The starting design is a 76-residue minibinder that lays one strand alongside a strand of its target, a bacterial MaoC dehydratase-like protein, and rests a helix across the neighbouring surface.

Target sequence: MSGWEDARRTVEALIGRQAWAPVVVEVHEADILRYCEAVGLPRPADPTVAPPLFLPPFAVGGEVGADGRRRRPDEVVIDHPALRRRLMGGCSVDFHAPIRAGDTIEAVATFESVVEKQGRDGPMLLVTTATEYRATDGPRRTERWTIVHR

Starting binder sequence: NDDENEFYEIKLFLLEGIEARFRFPVAMIEDMDDEELELLVYEMFVSAKDTMSEYYDEFEDLKLSDVPYEIRKKKR

The two are predicted to dock like this:
Amino acid sequence: MSGWEDARRTVEALIGRQAWAPVVVEVHEADILRYCEAVGLPRPADPTVAPPLFLPPFAVGGEVGADGRRRRPDEVVIDHPALRRRLMGGCSVDFHAPIRAGDTIEAVATFESVVEKQGRDGPMLLVTTATEYRATDGPRRTERWTIVHR
Amino acid sequence: NDDENEFYEIKLFLLEGIEARFRFPVAMIEDMDDEELELLVYEMFVSAKDTMSEYYDEFEDLKLSDVPYEIRKKKR
């Protein structure tokens, strides 16, 4: 079995699995106000309703590296010698409902799919992770990130 | 249900052919005025730029005015 074939098999075995334990975070008005200031959005007239792309602090999950930066699922879970480089392949977001102050958000990150493609410099694995953000009364949004491994 | 699952997709055309796609309920987008929509697109740009800067140094200097985007009504 080639190193590439072993890497592909290893990644395929991850599909359907959670990247880490679910993360649960409470949302406060202060978090929403701080986000608006940090991003450069105007102060909301109703700070109990977050702007569409708001996420509370720590909702992203994952390990924090030695440099203090939060690591993505691919970076933490996929560490195979035949996969030398990670590139951004794209992202998508499905908005379901606004996050509100008082929400308790559960975030679950899952390896959703892998697709092998041939590029100019050899084969690539396109790995998509999906993070579902849910409040107790329903989903808030689903984010998907596709990372190219080669 | 495909007919009940209509949505708006706003797509940012980022560097190197990388795309960021954001999907919203029809009612949410159709209820926005022009200023609200501009702020939504701005928020999308900042979010994408912050994340992409971890992979590509070129994103640190990227401005929204340099990023084409399109808005389309689609079905799931």
């Amino acid at each position: 079995m080639s190193g590439w074939e072993d890497a592909r098999r290893t990644v395929e075995a991850l599909i359907g699995r959670q990247a880490w334990a679910p993360v649960v975070v409470e949302v406060h008005e202060a978090d929403i106000l701080r986000y608006c200031e940090a991003v450069g959005l105007p102060r909301p007239a109703d700070p109990t309703v977050a702007p569409p792309l708001f996420l509370p602090p720590f909702a992203v999950g994952g390990e924090v590296g030695a440099d203090g930066r939060r690591r993505r699922p691919d970076e933490v879970v996929i560490d195979h010698p035949a996969l030398r480089r990670r590139l951004m392949g794209g992202c998508s977001v499905d908005f379901h409902a606004p996050i509100r102050a008082g929400d308790t958000i559960e975030a679950v990150a899952t390896f959703e799919s892998v697709v092998e493609k041939q590029g100019r410099d050899g084969p690539m694995l396109l790995v998509t992770t999906a993070t579902e953000y849910r409040a107790t009364d329903g989903p808030r949004r689903t984010e998907r990130w596709t990372i190219v491994h080669r | 249900n495909d007919d009940e699952n209509e949505f708006y997709e706003i797509k940012l055309f980022l560097l190197e052919g990388i795309e960021a796609r954001f999907r919203f309920p029809v009612a949410m987008i159709e209820d926005m005025d022009d200023e609200e929509l501009e702020l939504l697109v701005y928020e999308m740009f900042v979010s994408a730029k912050d994340t992409m800067s971890e992979y590509y140094d070129e994103f640190e200097d990227l401005k929204l005015s340099d990023v084409p985007y399109e808005i389309r009504k689609k079905k799931r």

On the binder's strand, Glu19, Arg21 and Arg23 form backbone hydrogen bonds with target Cys91, Val93 and Phe95, while Phe22 and Phe24 add aromatic packing. Binder Arg23 and Arg76 both form salt bridges with target Asp94. The binder's helix runs from target Tyr35, Val39 and Leu41 past Leu53 to Met88 and Trp145.

All structures and binding outcomes here are computed estimates, and none has been measured. Each variant makes one or two swaps in the current lead, the best binder so far, which at first is the starting design.

What happens when I18Y on the binder's strand is combined with Y42S on its helix?

Prediction: The modelled interaction gets weaker. Binder Tyr42 hydrogen-bonds to the backbone of target Val39 and lies against Val39 and Leu41, whereas serine makes no lasting contact. Position 18 only grazes target Met88 with either side chain. The change at 42 is the more visible one, but this pair cannot separate the two effects.

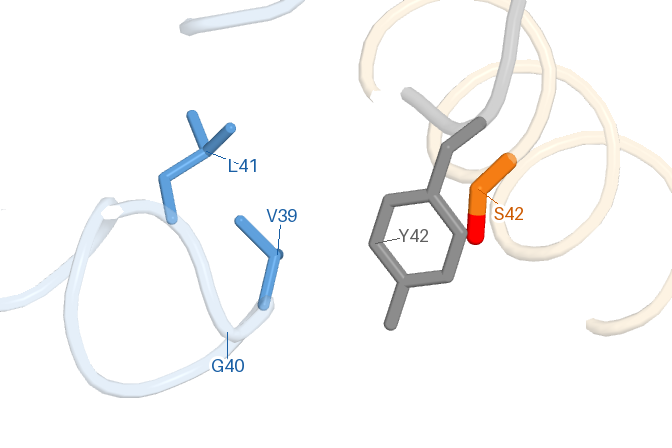
Y42S beside target Val39, Gly40 and Leu41, with the old side chain in gray, the new one in orange and target residues in blue. Throughout, dashed lines are the polar contacts of just the one model drawn; some don't hold up in repeat predictions, and the text doesn't count them.

How does the binder respond to Y55I, near the far end of that helix?

Prediction: It comes out about level with the current lead. Tyr55 rests on target Met88 and Ile147, and isoleucine keeps only the Met88 contact. The extra reach of the ring appears to be dispensable.

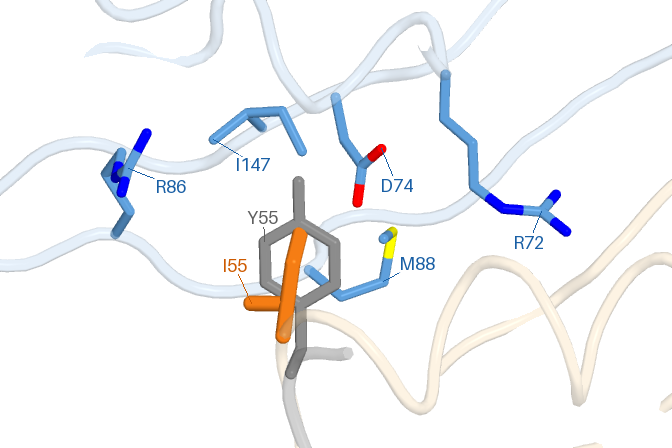
Y55I, with target Arg86, Met88 and Ile147 among its neighbours.

Does R21Y, in the middle of the pairing strand, make a difference?

Prediction: The modelled interaction is essentially unchanged. Like arginine, tyrosine keeps the backbone hydrogen bonds to target Cys91 and Val93 and leans on Ser92. Strands pair through their main chains, which may be why this position accepts such a different side chain.

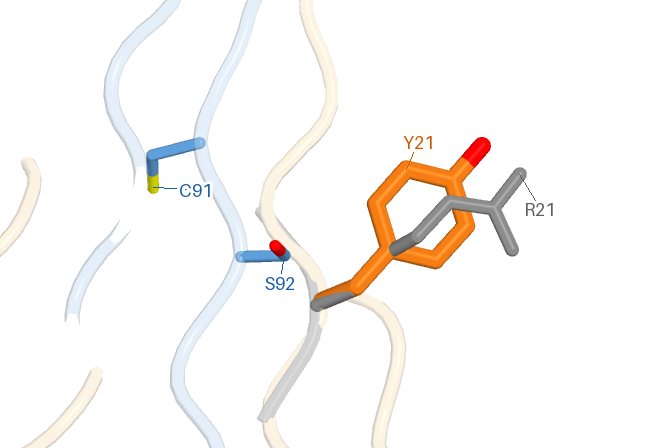
R21Y next to target Cys91 and Ser92.

What about V26P and E54G, in two different binder helices?

Prediction: This variant neither gains nor loses ground. Position 26 has no stable contact with the target as valine or proline. Binder Glu54 merely brushes target Arg69, and glycine brushes Asp67 and Gly68 instead, so little direct contact is at stake.

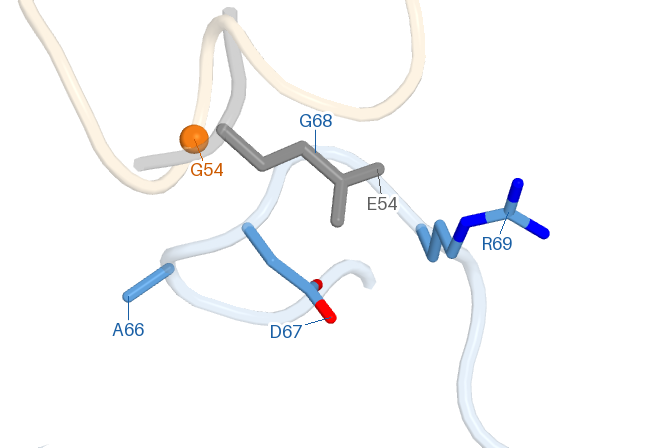
E54G near the target stretch from Ala66 to Arg69.

What follows from replacing two binder arginines, with R23A on the strand and R76L at the chain's end?

Prediction: The variant comes out behind. Ala23 preserves the backbone hydrogen bonds to target Val93 and Phe95, but both original salt bridges to target Asp94 vanish. Binder Arg21 picks up a bridge to that aspartate, apparently without making up the difference. Lost charge pairing is a plausible cause, though either swap could be responsible.

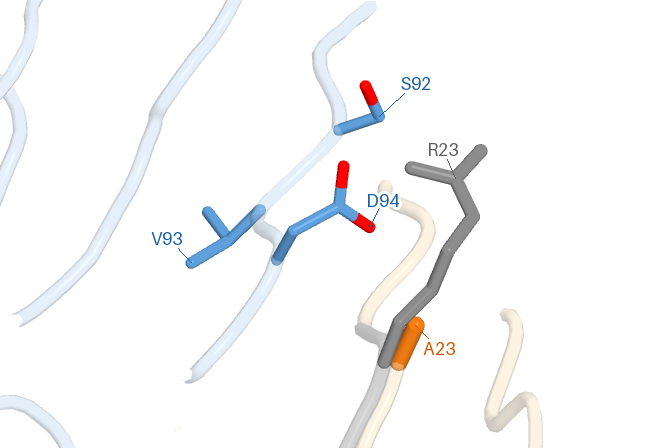
R23A alongside target Ser92, Val93 and Asp94.

How does the helix swap Y42T fare by itself?

Prediction: It weakens the modelled interaction. Threonine loses the tyrosine's hydrogen bond to the target Val39 backbone and its packing against Val39 and Leu41. Its short, branched side chain is also a poor helix former, so the cost could come from the binder's local structure as well as from the missing contacts.

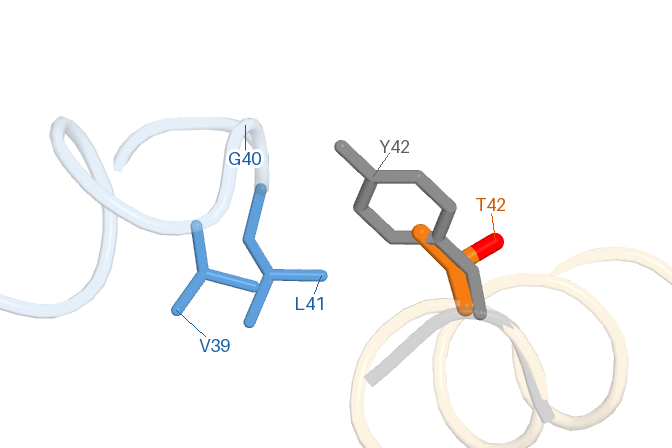
Y42T facing target Val39, Gly40 and Leu41.

Two residues along the helix, what does M44L do?

Prediction: The modelled interaction gets stronger, and this variant becomes the current lead. Both methionine and leucine sit against target Leu53. Elsewhere, binder Phe24 gains contact with target Pro52 and binder Tyr56 with target Leu87, while binder Met28 and Tyr42 each lose some packing. Leucine is less flexible than methionine and may seat the helix better, although the contacts alone do not settle the reason.

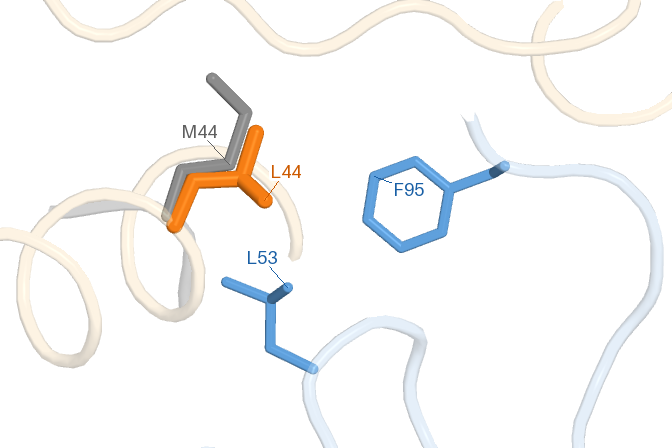
M44L with target Leu53 and Phe95.

With Leu44 carried forward, what is the effect of A20E on the strand?

Prediction: This one falls behind the current lead. Alanine only just reaches target Cys91, while glutamate presses against it. The backbone hydrogen bond from binder Glu19 to that cysteine disappears, as does the contact between binder Met52 and target Trp145. A larger, charged side chain probably crowds this spot and disturbs the strand pairing.

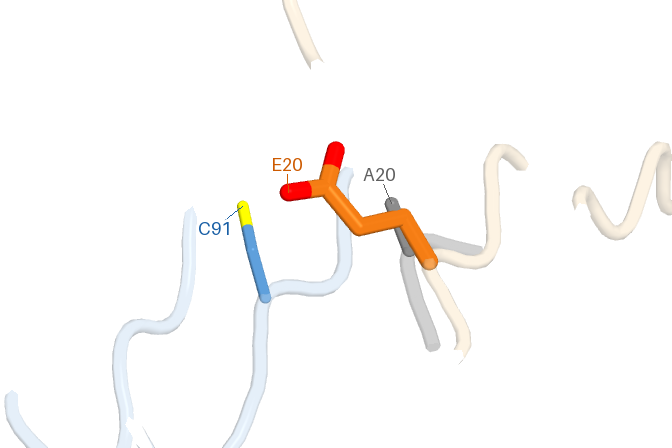
A20E beside target Cys91.

Does Y56L, in the loop after the binder's helix, shift the result?

Prediction: There is no appreciable shift. Tyr56 lies against target Leu87 and Met88, and leucine holds on to neither. Binder Ile18 now meets target Met88, which may compensate. The salt bridge from binder Arg76 to target Asp94 also goes, suggesting that this bridge is not essential.

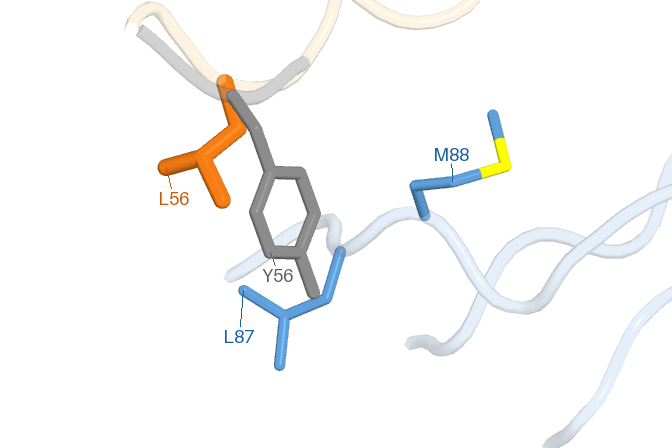
Y56L near target Leu87 and Met88.

How do the strand swaps I18V and A20S work out together?

Prediction: Together they give a weaker modelled interaction. Both positions touch the target only lightly before and after, 18 near target Met88 and 20 near target Cys91. Binder Met52 loses target Trp145, while binder Met28 gains target Phe95. A polar group at 20 may be unwelcome, as the glutamate result suggests, but the valine could also contribute.

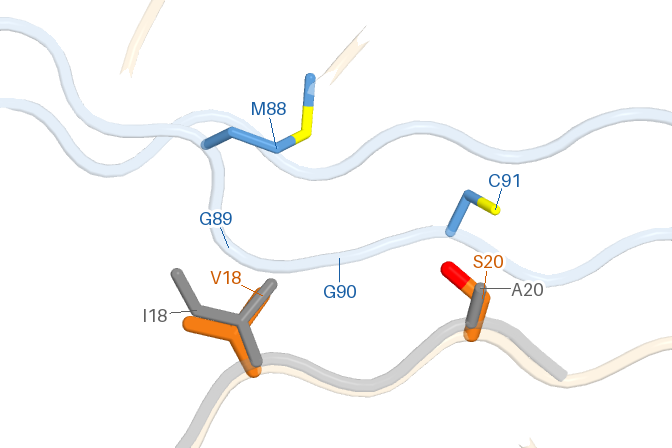
I18V and A20S along target Met88, Gly89, Gly90 and Cys91.

What if T51V exchanges a hydroxyl for a methyl group on the helix?

Prediction: The variant roughly ties with the current lead. Valine keeps threonine's contact with target Trp145 and adds target Phe58, both suitable partners for a nonpolar group. Meanwhile binder Met52 loses target Trp145 and binder Phe22 loses target Leu53, so gains and losses may cancel.

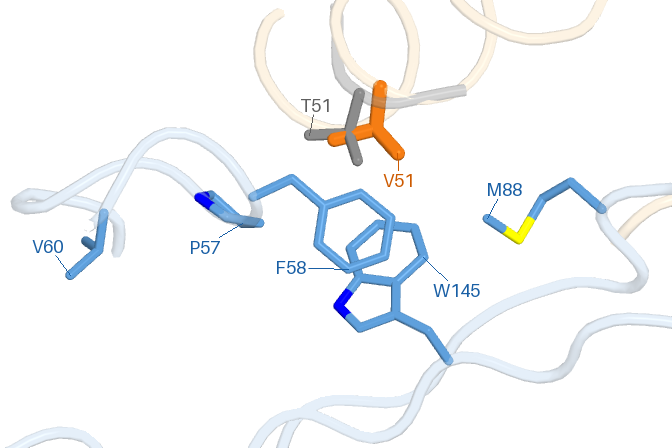
T51V among target Phe58, Met88 and Trp145.

How does a positive charge on the helix, through Y42K, affect the design?

Prediction: The modelled interaction stays about the same. Lysine makes no persistent contact, giving up the hydrogen bond to target Val39 and the packing against target Gly40 and Leu41. Lost tyrosine contacts therefore cannot fully explain the serine and threonine variants. Lysine's length or its greater liking for helices may matter, and this variant also carries Leu44, which those lack.

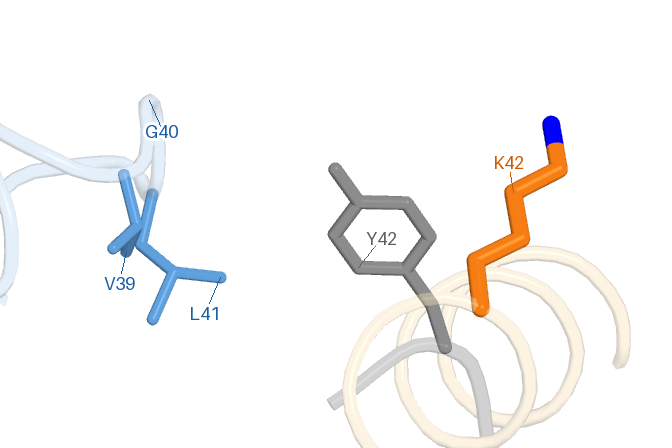
Y42K by target Val39, Gly40 and Leu41.

Next door on the helix, what comes of E43V?

Prediction: It finishes on a par with the current lead. Glu43 hydrogen-bonds to target Tyr35 and the Leu53 backbone, and also touches target Leu41 and Pro51. Valine keeps only packing against Leu53. Burying a carboxylate means stripping away its water, so those hydrogen bonds may bring little net benefit. New contacts from binder Phe24 and Met28 could also offset the loss.

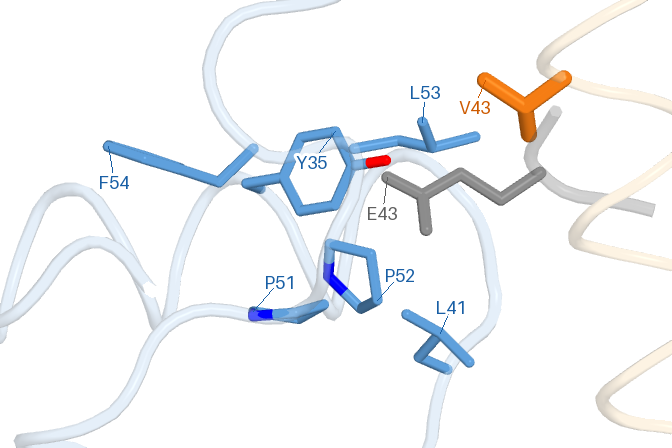
E43V amid target Tyr35, Leu41, Pro51 and Leu53.

What happens when F24Y on the strand accompanies V46I on the helix?

Prediction: The outcome hardly moves. Tyr24 keeps the phenylalanine's contact with target Phe95 but not Pro52, and Ile46 loses the valine's contact with target Val39. The hydrogen bonds from binder Tyr42 to target Val39 and from binder Glu43 to target Tyr35 also drop out. The contacts do not explain why these losses are tolerated.

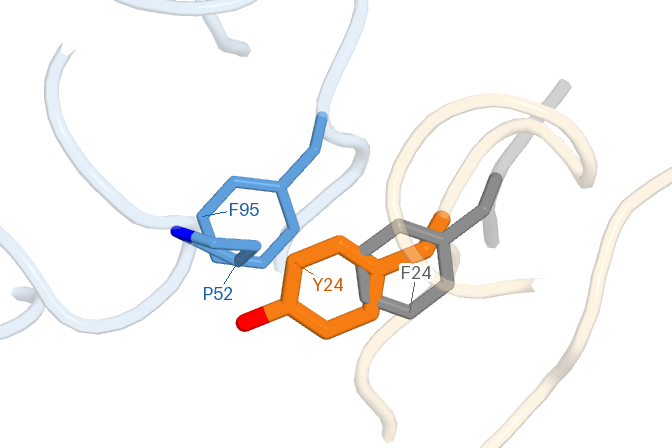
F24Y beside target Pro52 and Phe95.

Where does the design land with R21E on the strand and E43D on the helix?

Prediction: It lands about even with the current lead. Despite the reversed charge, Glu21 keeps the backbone bonds to target Cys91 and Val93, though it leaves Ser92. The shorter Asp43 loses the glutamate's hydrogen bonds and retains only packing against target Leu53. Both positions again appear permissive.

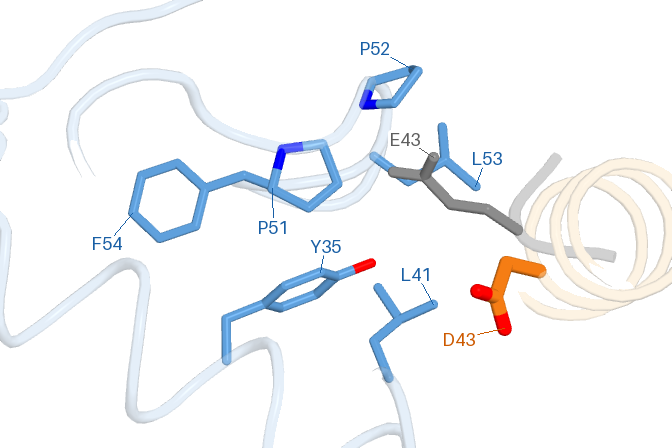
E43D with target Tyr35, Leu41, Pro51 and Leu53 around it.

What does the single strand swap R23L do?

Prediction: The modelled interaction gets weaker. Leucine maintains the backbone bonds to target Val93 and Phe95 and still touches Asp94, but it cannot form a salt bridge. Since binder Arg76 is not swapped this time, the result isolates position 23 and suggests that its positive charge matters opposite the target's aspartate.

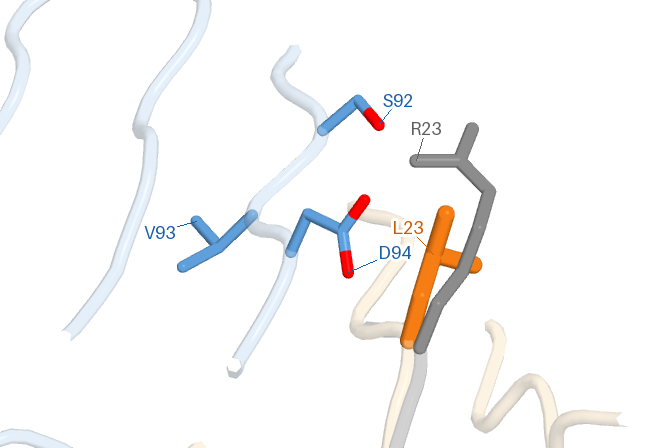
R23L across from target Ser92, Val93 and Asp94.

One residue earlier on the strand, how does F22M compare?

Prediction: It comes out behind the current lead. Methionine reaches the same target residues as phenylalanine, Leu53, Val93 and Phe95, and even adds Pro52. Elsewhere, binder Ser47 loses target Leu53, and binder Arg76 loses its salt bridge. A broad, rigid ring probably fills this hydrophobic patch better than a flexible chain does.

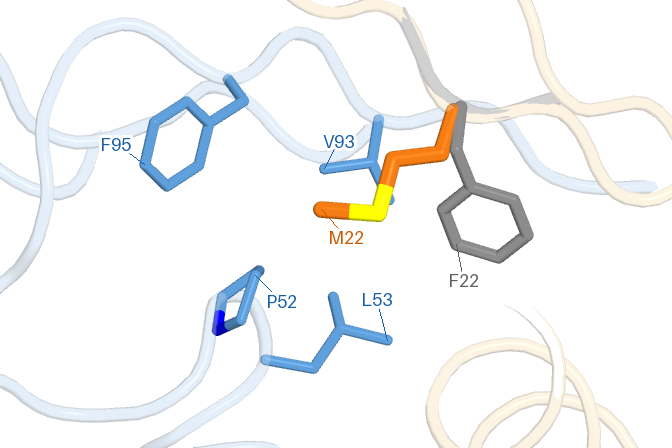
F22M against target Pro52, Leu53, Val93 and Phe95.

What results from A20G on the strand together with Y56N in the loop?

Prediction: The variant comes out ahead and becomes the current lead, keeping both swaps. Glycine, like alanine, only skims target Cys91, and Asn56 gives up the tyrosine's contacts with target Leu87 and Met88. Binder Ile18 now settles on target Met88, and binder Phe22 trades target Leu53 for Cys91. Removing the methyl group at 20 may let the strands fit more closely, but neither swap is tested alone, so the credit belongs to the pair.

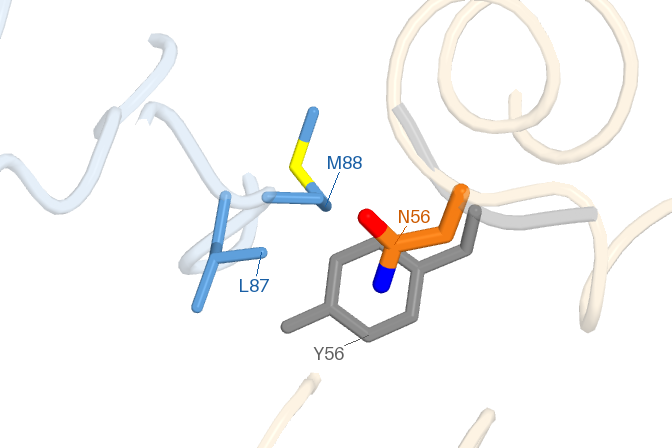
Y56N beside target Leu87 and Met88.

That variant is the best overall. It carries A20G, M44L and Y56N, comes out far ahead of the starting design in the prediction, and has a confidently modelled interface.

Final binder sequence: NDDENEFYEIKLFLLEGIEGRFRFPVAMIEDMDDEELELLVYELFVSAKDTMSEYNDEFEDLKLSDVPYEIRKKKR

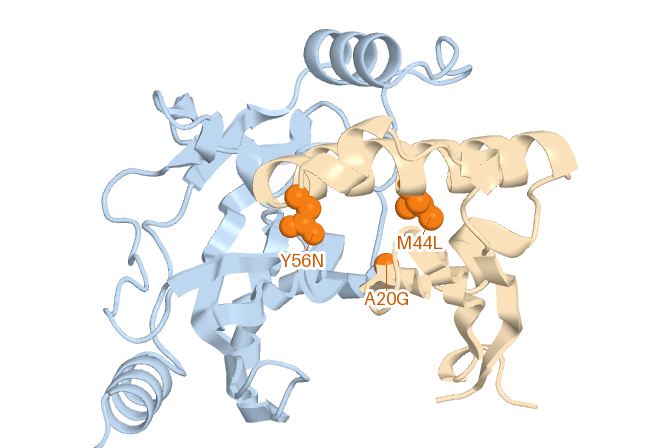
The whole final complex, with the target in pale blue, the binder in pale orange and the side chains that differ from the start as orange spheres.

Against this target, the predictions favor a binder strand whose backbone, at positions 19, 21 and 23, pairs with target Cys91, Val93 and Phe95. On that strand they favor an aromatic Phe22 over the hydrophobic patch and a positive Arg23 opposite target Asp94. Binder position 20 seems best kept very small, with glycine supported only in combination with Asn56. On the helix, they prefer leucine to methionine at 44, against target Leu53, and accept tyrosine or lysine at 42. Binder Ile18, Met52 and Tyr55 cover target Met88 in the final model.

The side chains at binder positions 21, 43, 51 and 55 tolerate the swaps tried, even where hydrogen bonds are lost. The predictions argue against removing the charge at 23, replacing the ring at 22 with a flexible chain, placing glutamate at 20 or placing threonine at 42. Serine at 20 or 42 is also suspect, although each appears only alongside a second swap.